The target is a DUF2314 domain-containing protein from Bacteroidota.

Target sequence: MKYILSILSFILTLSCNTKKIERENEPDIYNVESSDIEMNEAIKKAQKTLDSFEIAIQNNSRVFKFFGLKKRFEENGNIEHIWIGNIINSNGKFYGIVDNLPEKITNVKLGDTVEINKNEISDWMYVKNSKLHGGYTIRLLVKRMSESERQDFEKNSDIKL

Starting nanobody, numbered sequentially along the chain: DVQLVESGGGLVHPGGSLRLSCAASGRTSSIKAMGWFRQAPGKDREFVAAIYWSVDYTYYADSVQGRFTISRDNDKNSVYLQMNSLKPEDTAVYYCAAKLLNLPFTSASSYAYWGRGTQVTVSS

Folding the sequences together gives this model.
């Protein structure tokens, strides 16, 4: 018996809430994320470290590749976190282009320009010298891949985590 | 393990057309999207076009919008890039890539598998 889980099932815990919708498909992943302690901690770490993204994008040069922000969207009780690329900072606000296909919400489409408020950001990333900076939710997803998929990602990816 | 093999590159005059193909083999059931990137000499690899595997959603770089068309054939585990009205600035090695996670669609860092590339040269 693994009771670490039981104990932490304190009324509020984690593993208990994994009932479960363990899923390979996108919609179920979002539902698991809202009860997913590890994902919530990754999001909090991204939020606490957002200044690193802000500094990097202000000092952008040829060694920086792809700046991305993950924005929380909400529509009729559905919550979806979607990566936004082509980020610009204008008058203290971020803008960018929706860079993933929405799966649950319908009020945005891939390719749309959106405004991003800091309180809506659930992850950030940029690549410098082939190394991923930020991407805390990405790192968690890679960790959760099957062993063979993770080894393939790490071996074949154009970036280092 | 997924293997990607590109074909269809070559030499063509400006205004001409080429059709690239990319066949995926191996454990392809985890693929979320496939796309094409290109790299000209002395430049960074750049996004060209991508298509979602489960739905007909496509996205194109501005520089190729209206000239290139990406398509897929899930039964053959293949993706295609029809390139029309080719220009000298389209000269590059074209790489097929496959994405396993819901990561930024246009970032090369999102793609876990890559082909070896196929040369496209547009010259008079």
């Amino acid at each position: 018996m693994k009771y670490i889980l039981s104990i932490l099932s304190f009324i509020l815990t984690l593993s208990c809430n994994t009932k479960k919708i363990e899923r390979e498909n996108e919609p179920d992943i979002y539902n698991v994320e809202s009860s997913d302690i590890e994902m919530n901690e990754a999001i909090k770490k991204a939020q606490k470290t957002l200044d690193s993204f802000e500094i990097a994008i202000q000092n952008n040069s040829r060694v920086f590749k792809f700046f991305g922000l993950k924005k929380r969207f909400e529509e009729n009780g559905n919550i979806e976190h979607i990566w936004i690329g082509n980020i610009i900072n204008s008058n203290g606000k971020f803008y960018g282009i929706v860079d993933n296909l929405p799966e649950k919400i319908t009020n945005v489409k891939l390719g749309d320009t959106v405004e991003i408020n800091k309180n809506e950001i659930s992850d950030w990333m940029y690549v410098k010298n082939s190394k991923l900076h930020g991407g805390y939710t990405i790192r968690l997803l890679v960790k959760r891949m099957s062993e063979s998929e993770r080894q393939d990602f790490e071996k074949n990816s154009d970036i280092k985590l | 393990d997924v293997q990607l093999v590109e074909s269809g590159g070559g030499l063509v005059h400006p205004g001409g057309s080429l059709r690239l193909s990319c066949a995926a083999s191996g454990r392809t059931s985890s693929i979320k999207a496939m796309g094409w990137f290109r790299q000209a000499p002395g430049k960074d690899r750049e996004f060209v076009a991508a298509i979602y595997w489960s739905v007909d959603y496509t996205y194109y770089a501005d520089s190729v919008q209206g000239r290139f068309t990406i398509s897929r054939d899930n039964d053959k585990n293949s993706v295609y890039l029809q390139m029309n009205s080719l220009k000298p600035e389209d000269t590059a090695v074209y790489y097929c890539a496959a994405k396993l996670l819901n990561l930024p669609f246009t970032s090369a860092s999102s793609y876990a598998y890559w082909g070896r590339g196929t040369q496209v040269t547009v010259s008079s």

Every structure and every binding outcome described here is computed by a model; none has been measured in a laboratory.

The first mutant carries Y52D in CDR2 and L103F in CDR3, and its predicted effect is strongly negative. In the starting design, which serves as the reference, the side chain of Y52 hydrogen-bonds to the backbone of L101 on a target loop and rests against that residue. L103 lies against I138, on a target helix, while its backbone hydrogen-bonds to N100. The model cannot place the mutant reliably, so its new contacts can't be read. Aspartate has no aromatic ring to cover L101, which may contribute, but the pair was tested together and neither mutation can be blamed alone. The reference stays.

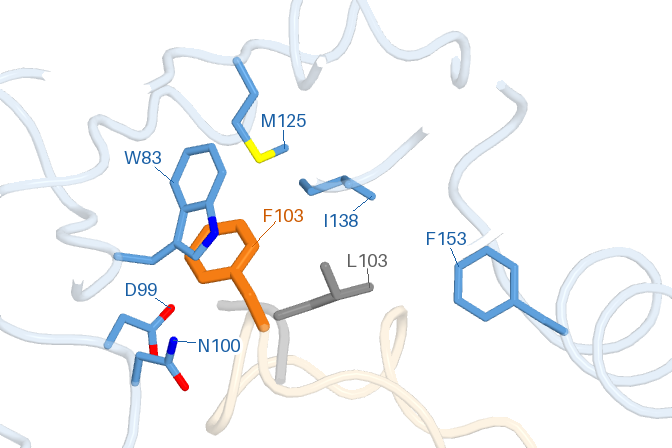
Close-up of L103F, with the old side chain in gray, the new one in orange and target residues, including W83, N100 and I138, in blue. The close-ups each come from a single predicted structure, whose polar contacts are dashed; the discussion ignores those that don't recur across predictions.

The second mutant changes the end of CDR3, with A112N and Y113E. The calculation disfavors it, though less severely than the first. In the reference, A112 touches F153 and Y113 both hydrogen-bonds to D152 and lies against it; these target residues are on a helix. No dependable pose emerges for the mutant. A likely problem is charge: glutamate at 113 would bring a negative group towards D152, which is also negative. The contribution of A112N remains unknown, and the reference is unchanged.

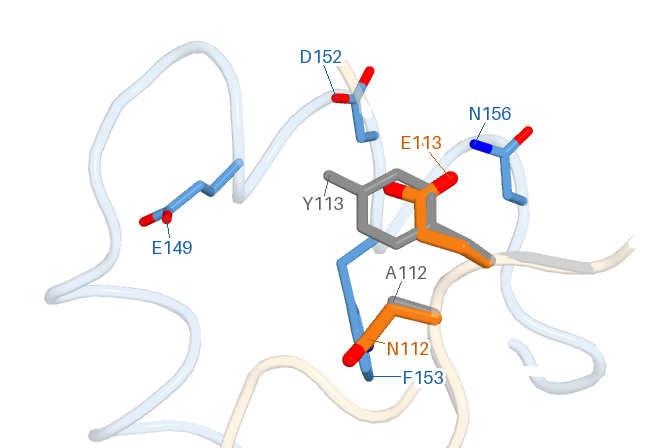
Close-up of Y113E and A112N, with the mutant laid onto the earlier design's pose near the target's D152, F153 and N156.

Next come Y52W and L103F, so position 52 keeps an aromatic ring this time. By the model, this mutant is far less likely to bind than the reference. Y52 again starts with its hydrogen bond to the backbone of L101, and L103 with its contact to I138, but the predicted complex is too uncertain to show what replaces them. Tryptophan lacks tyrosine's hydroxyl group, which may matter here. Because L103F is present in this mutant and in the first, the effect of position 52 cannot be separated from it. The reference is kept.

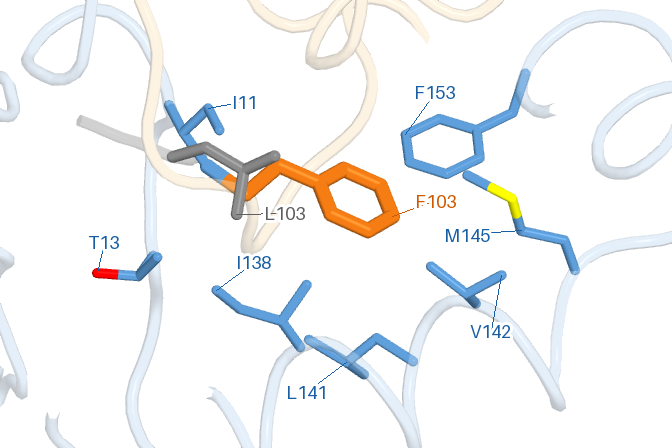
Close-up of L103F beside the target's I138, L141, M145 and F153.

The next mutant combines K32S in CDR1 with L103G and S109E in CDR3, and it is predicted to be very harmful. K32 has no steady target contact in the reference, L103 sits against I138, and S109 touches I159 near the target's C-terminal end. Again the model gives no trustworthy placement. Glycine has no side chain with which to replace leucine's contact with I138, a plausible part of the loss, but with three mutations made at once the blame can't be assigned. The reference remains the starting design.

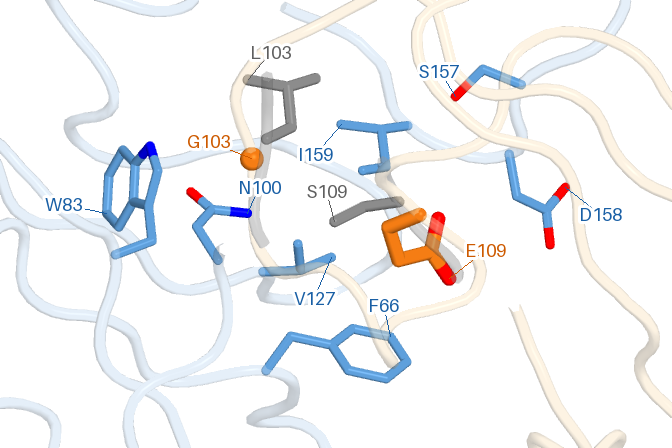
Close-up of S109E and L103G, with the target's W83, N100 and I159 among the residues drawn.

Three neighbors in CDR3 change together in the next mutant: N102D, L103M and P104N. The calculation disfavors the set by a large margin. In the reference, N102 hydrogen-bonds to N100, L103 contacts I138, and P104 nestles among F66, W83, D99 and M125, a mostly nonpolar patch built from loop and strand residues. The mutant's own interface can't be read with confidence. Asparagine is polar, so it is probably a poor match for the greasy side chains around position 104, although the other mutations may share responsibility. Nothing is carried forward.

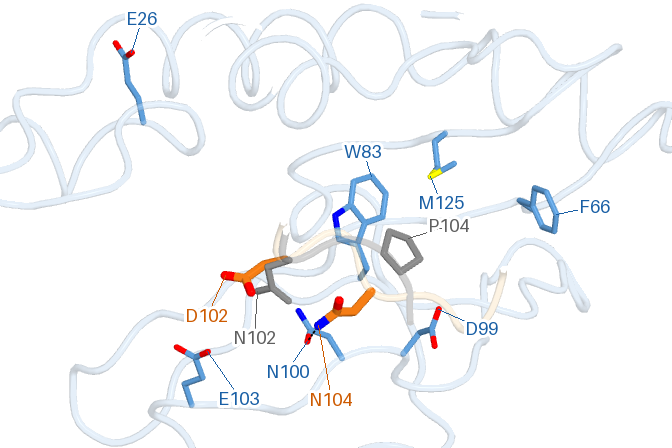
Close-up of P104N and N102D near the target's F66, W83, N100 and M125.

Now P104F and F105V are made side by side in CDR3. Their predicted effect is positive, and large. F104 keeps proline's contacts with F66, W83, D99 and M125 and extends to G68, I84 and G85 on the strands. V105 retains what F105 had: hydrogen bonds from its backbone to D99, and contact with D99 and L110. Elsewhere, Y52 gains a hydrogen bond to N100 and L103 reaches W83, while L103 loses its backbone hydrogen bond to N100. The larger aromatic side chain at 104 probably covers the nonpolar patch better, but the pair was not split. This mutant becomes the reference.

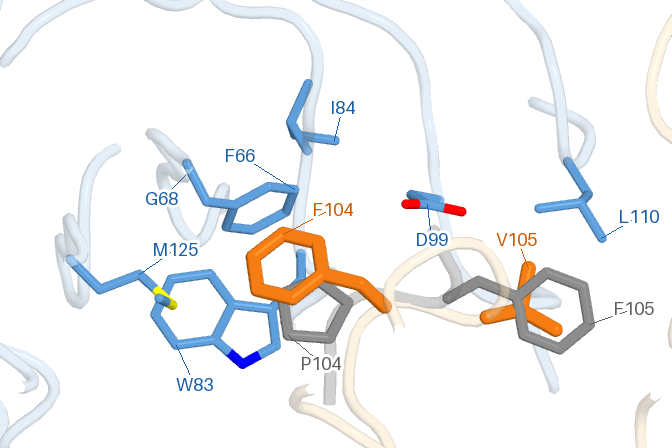
Close-up of P104F and F105V, with the target's F66, W83, D99, L110 and M125 among the residues drawn.

On this new reference, the next mutant adds R27W in CDR1 and L103R and V105N in CDR3. It is much less likely to bind, by the model. Before the change, R27 makes no steady contact, L103 lies against W83 and I138, and V105 touches D99 and L110 while its backbone hydrogen-bonds to D99. Afterwards the pose is too doubtful to interpret. Arginine at 103 would set a positive charge against nonpolar neighbors, a reasonable suspect, though not one this mutant isolates. The reference holds.

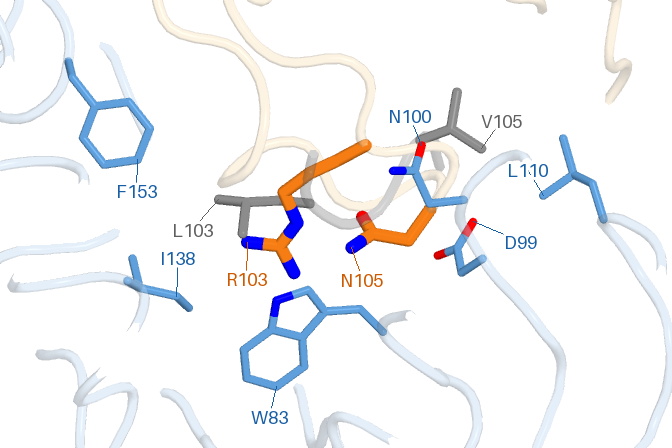
Close-up of L103R and V105N, with the mutant laid onto the earlier design's pose near the target's W83, D99, L110 and I138.

The following mutant pairs Y52P in CDR2 with L100I in CDR3, and the model predicts substantial harm. This time the contacts can be compared. Y52 hydrogen-bonds to N100 and to the backbone of L101, and also touches L101 and L110; P52 keeps only the contact with L101. I100 still meets M145 but no longer E149, both on a target helix. Nearby, Y59 loses G111, F104 loses G85, and V105 trades its packing against D99 for N100 and L101. Proline's side chain cannot form hydrogen bonds, which may explain part of the drop. The reference is not replaced.

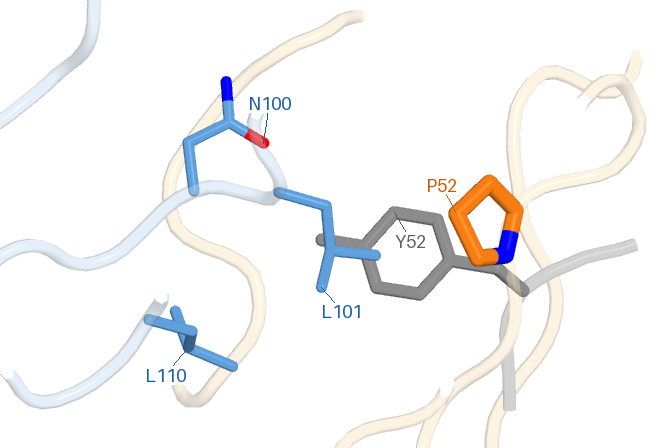
Close-up of Y52P, with the target's N100, L101 and L110.

Y57W in CDR2 joins T106I and A112S in CDR3 in the next mutant, which is strongly disfavored by the calculation. W57 keeps Y57's contact with L101 but not the one with L110. I106 keeps the backbone hydrogen bond to D99 and gains L110, yet loses the hydrogen bond that threonine's side chain makes to D99. S112 has only faint contact with F153, N156 and S157, where A112 sat against F153 and its backbone hydrogen-bonded to N156. The whole binder shifts. R27 gains a salt bridge with D152, but Y52 loses its hydrogen bond to the backbone of L101. Isoleucine's inability to replace threonine's side-chain hydrogen bond is one possible cost among several. The reference stands.

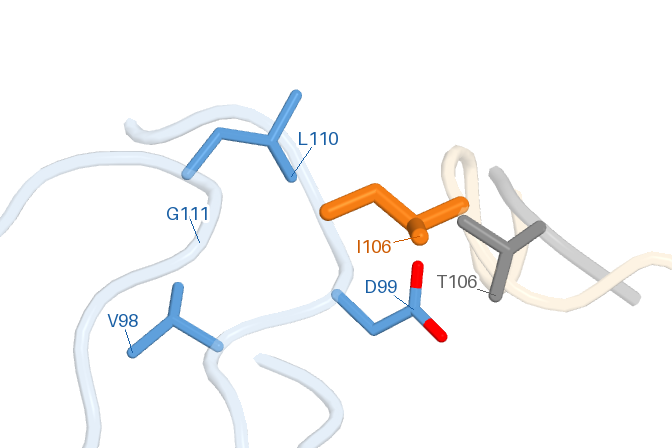
Close-up of T106I, with the target's D99, L110 and G111 among the residues drawn.

Next, Y52V in CDR2 is combined with S109Q in CDR3. The predicted effect is negative, again by a wide margin. V52 still touches L101 but gives up L110 and the hydrogen bonds to N100 and the backbone of L101. Q109 keeps serine's contact with I159, so the listed contacts at that position do not explain the result. The binder also moves, and F104 loses G85, V105 its packing against D99, and A112 its contact with F153. Valine has no hydroxyl to replace tyrosine's, a likely handicap, but S109Q cannot be cleared. The earlier reference continues.

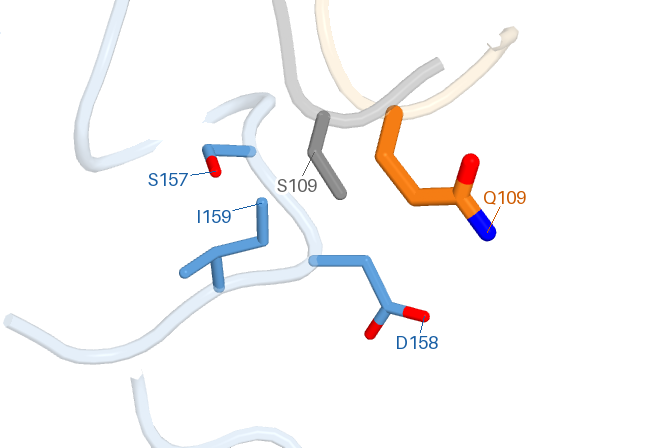
Close-up of S109Q, with the target's S157, D158 and I159.

S107A and S109I, both in CDR3, make up the next mutant. It is predicted to be helpful, a clear gain though not described as a large one. A107 still lies against F66, and I109 still lies against I159, so the partners at these positions are unchanged. L103 regains its backbone hydrogen bond to N100, while F104 loses contact with G85. Replacing polar serines with nonpolar side chains probably suits these nonpolar neighbors, but the separate contributions are unknown. This mutant is now the reference.

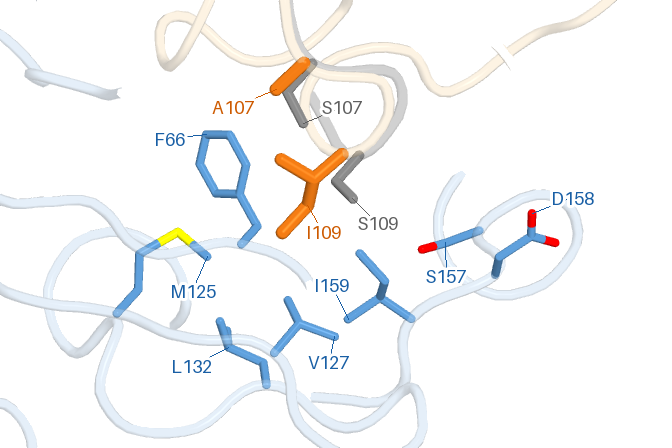
Close-up of S109I and S107A, with the target's F66, M125 and I159 among the residues drawn.

With F104P and A107S, the next mutant returns both positions to their starting residues. By the model it is less likely to bind than the reference, by a plain margin. P104 still touches W83, D99 and M125 but no longer reaches F66 or G68. S107 meets F66 and D99 only weakly, and L103 loses W83. Proline is smaller than phenylalanine and probably leaves more of the nonpolar patch uncovered. That fits the earlier gain with P104F, although each comparison includes a second mutation. F104 and A107 are retained.

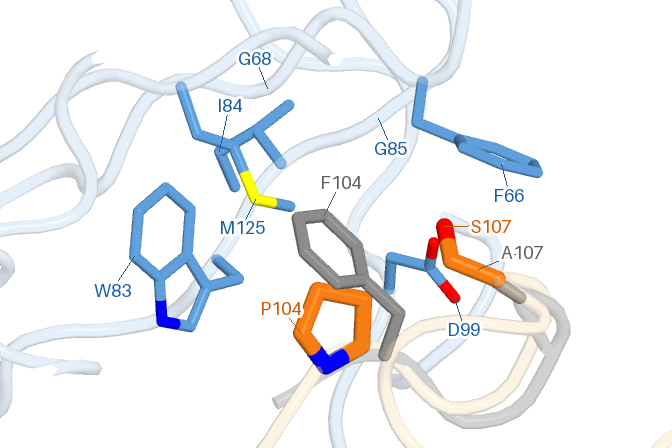
Close-up of F104P and A107S, with the target's F66, G68, W83 and M125 among the residues drawn.

The next mutant introduces opposite charges in CDR2 with Y52E and Y59R, and is predicted to be severely harmful. E52 loses Y52's hydrogen bonds to N100 and the backbone of L101, and touches L110 instead of L101. R59 exchanges contacts with L110 and G111 for a salt bridge with D99. As the binder shifts, K32 forms a salt bridge with E103 and D1 hydrogen-bonds to S148, but S30 loses its hydrogen bond to E149, Y57 loses L101, and L100 loses M145. The added ionic contacts apparently don't make up for the lost tyrosine contacts. The reference is unchanged.

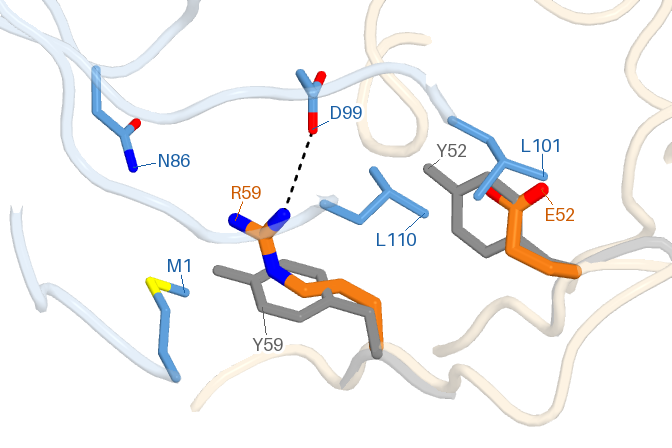
Close-up of Y59R and Y52E, with the old binder laid onto the new pose near the target's D99, L101 and L110.

Y52K in CDR2 comes with N102S and T106S in CDR3 in the next mutant, which the calculation strongly disfavors. K52 still touches L101 but lacks the hydrogen bonds of Y52. S102 preserves N102's hydrogen bond to N100, and S106 preserves both the backbone and side-chain hydrogen bonds to D99, though not threonine's packing against it. The pose shifts too: S30 loses its hydrogen bond to E149, Y59 its contact with G111, and Y113 its hydrogen bond to D152. Lysine's lack of an aromatic ring may matter, but the mutations are not separated. The reference remains.

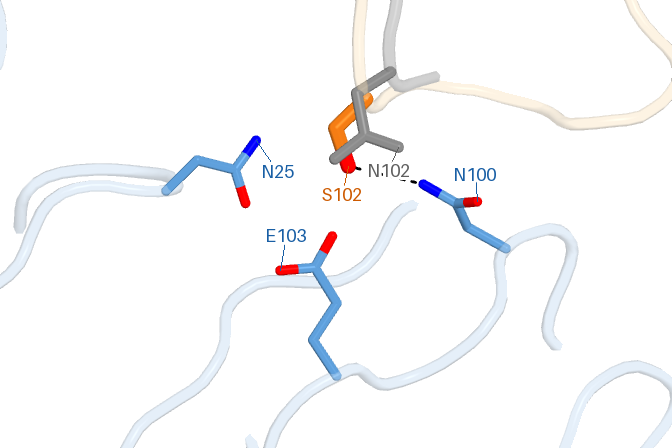
Close-up of N102S, with the target's N100 and E103 among the residues drawn.

Next are R27E in CDR1 and T106I and I109D in CDR3. The predicted effect is negative and large. In the reference, R27 now hydrogen-bonds to S148, T106 hydrogen-bonds to D99 through its backbone and side chain, and I109 rests against I159. The mutant's placement is too uncertain to trace these contacts. Aspartate at 109 would put a charge beside nonpolar I159, a likely mismatch, but the effect can't be assigned to it alone. The reference is kept.

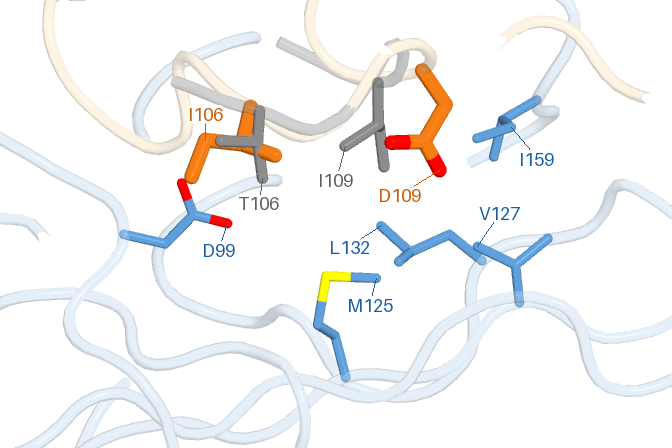
Close-up of T106I and I109D, with the mutant laid onto the earlier design's pose near the target's D99, M125 and I159.

The next mutant joins W53R and V55P in CDR2 with N102E in CDR3, and the calculation favors it by a plain margin. Position 53 has no steady target contact before or after. P55 settles against L101, where V55 had only a slight touch. E102 gives up N102's hydrogen bond to N100, but its backbone hydrogen-bonds to W83. K32 gains a salt bridge with E103, L100 reaches F153, and L103 reaches M125; in exchange, L101 of the binder loses M145, L103 loses its backbone hydrogen bond to N100, and V105 loses its packing against D99. The nonpolar contact between P55 and the target's L101 may help, but no single mutation earns the credit. This mutant becomes the reference.

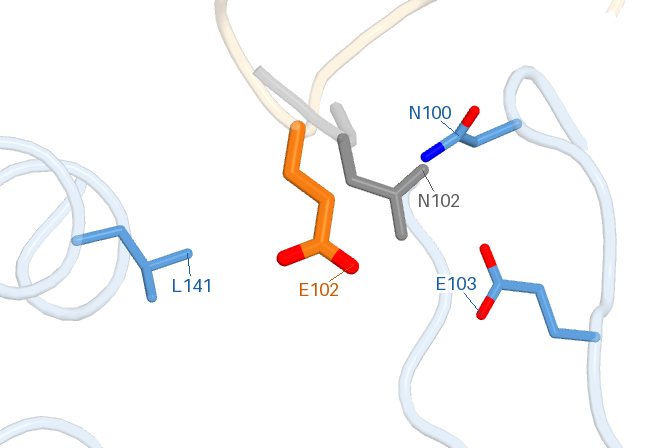
Close-up of N102E, with the target's N100, E103 and L141.

That last mutant is the best design overall, and its predicted improvement over the starting nanobody is large.

Final nanobody: DVQLVESGGGLVHPGGSLRLSCAASGRTSSIKAMGWFRQAPGKDREFVAAIYRSPDYTYYADSVQGRFTISRDNDKNSVYLQMNSLKPEDTAVYYCAAKLLELFVTAAISYAYWGRGTQVTVSS

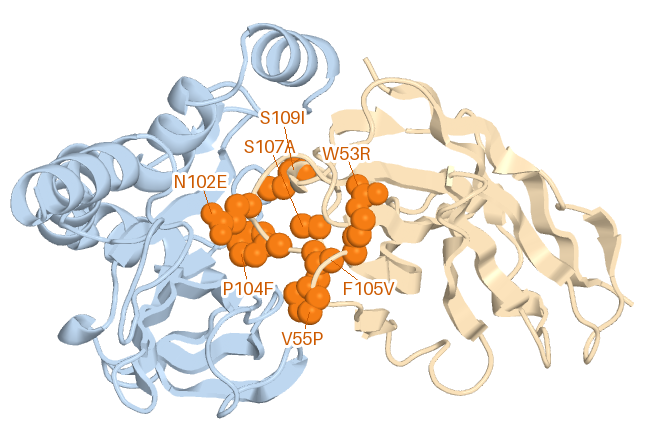
The whole final complex, with the target in pale blue, the binder in pale orange and the side chains that differ from the start as orange spheres.

Taken together, the predictions favor a binder whose CDR3 fills the nonpolar patch around F66, W83 and M125. Position 104 is central: a large aromatic phenylalanine is favored over proline in both directions of the exchange, though always with a companion mutation. Position 103 seems to want leucine, since phenylalanine, glycine, methionine and arginine all appear in disfavored mutants. Small alanine at 107 and nonpolar isoleucine at 109 are favored as a pair, beside F66 and I159.

Around D99, N100 and L101, polar contacts matter as well. Tyrosine at 52 offers both a ring and a hydroxyl, and every mutant that replaces it is strongly disfavored, but none tests that change alone. Threonine at 106 is best left in place, with the same caution. At 105, valine keeps the backbone hydrogen bonds to D99, while asparagine appears only in a disfavored mutant. Position 102 is less settled: glutamate appears in a favored combination, aspartate and serine in disfavored ones.

At the helix carrying D152 and F153, the predictions favor keeping A112 and Y113. What to avoid, on this evidence, is charge facing the nonpolar patch or I159, extra negative charge near D152, and trading the CDR2 tyrosines for new salt bridges. These remain cautious lessons, because every mutant combined several mutations.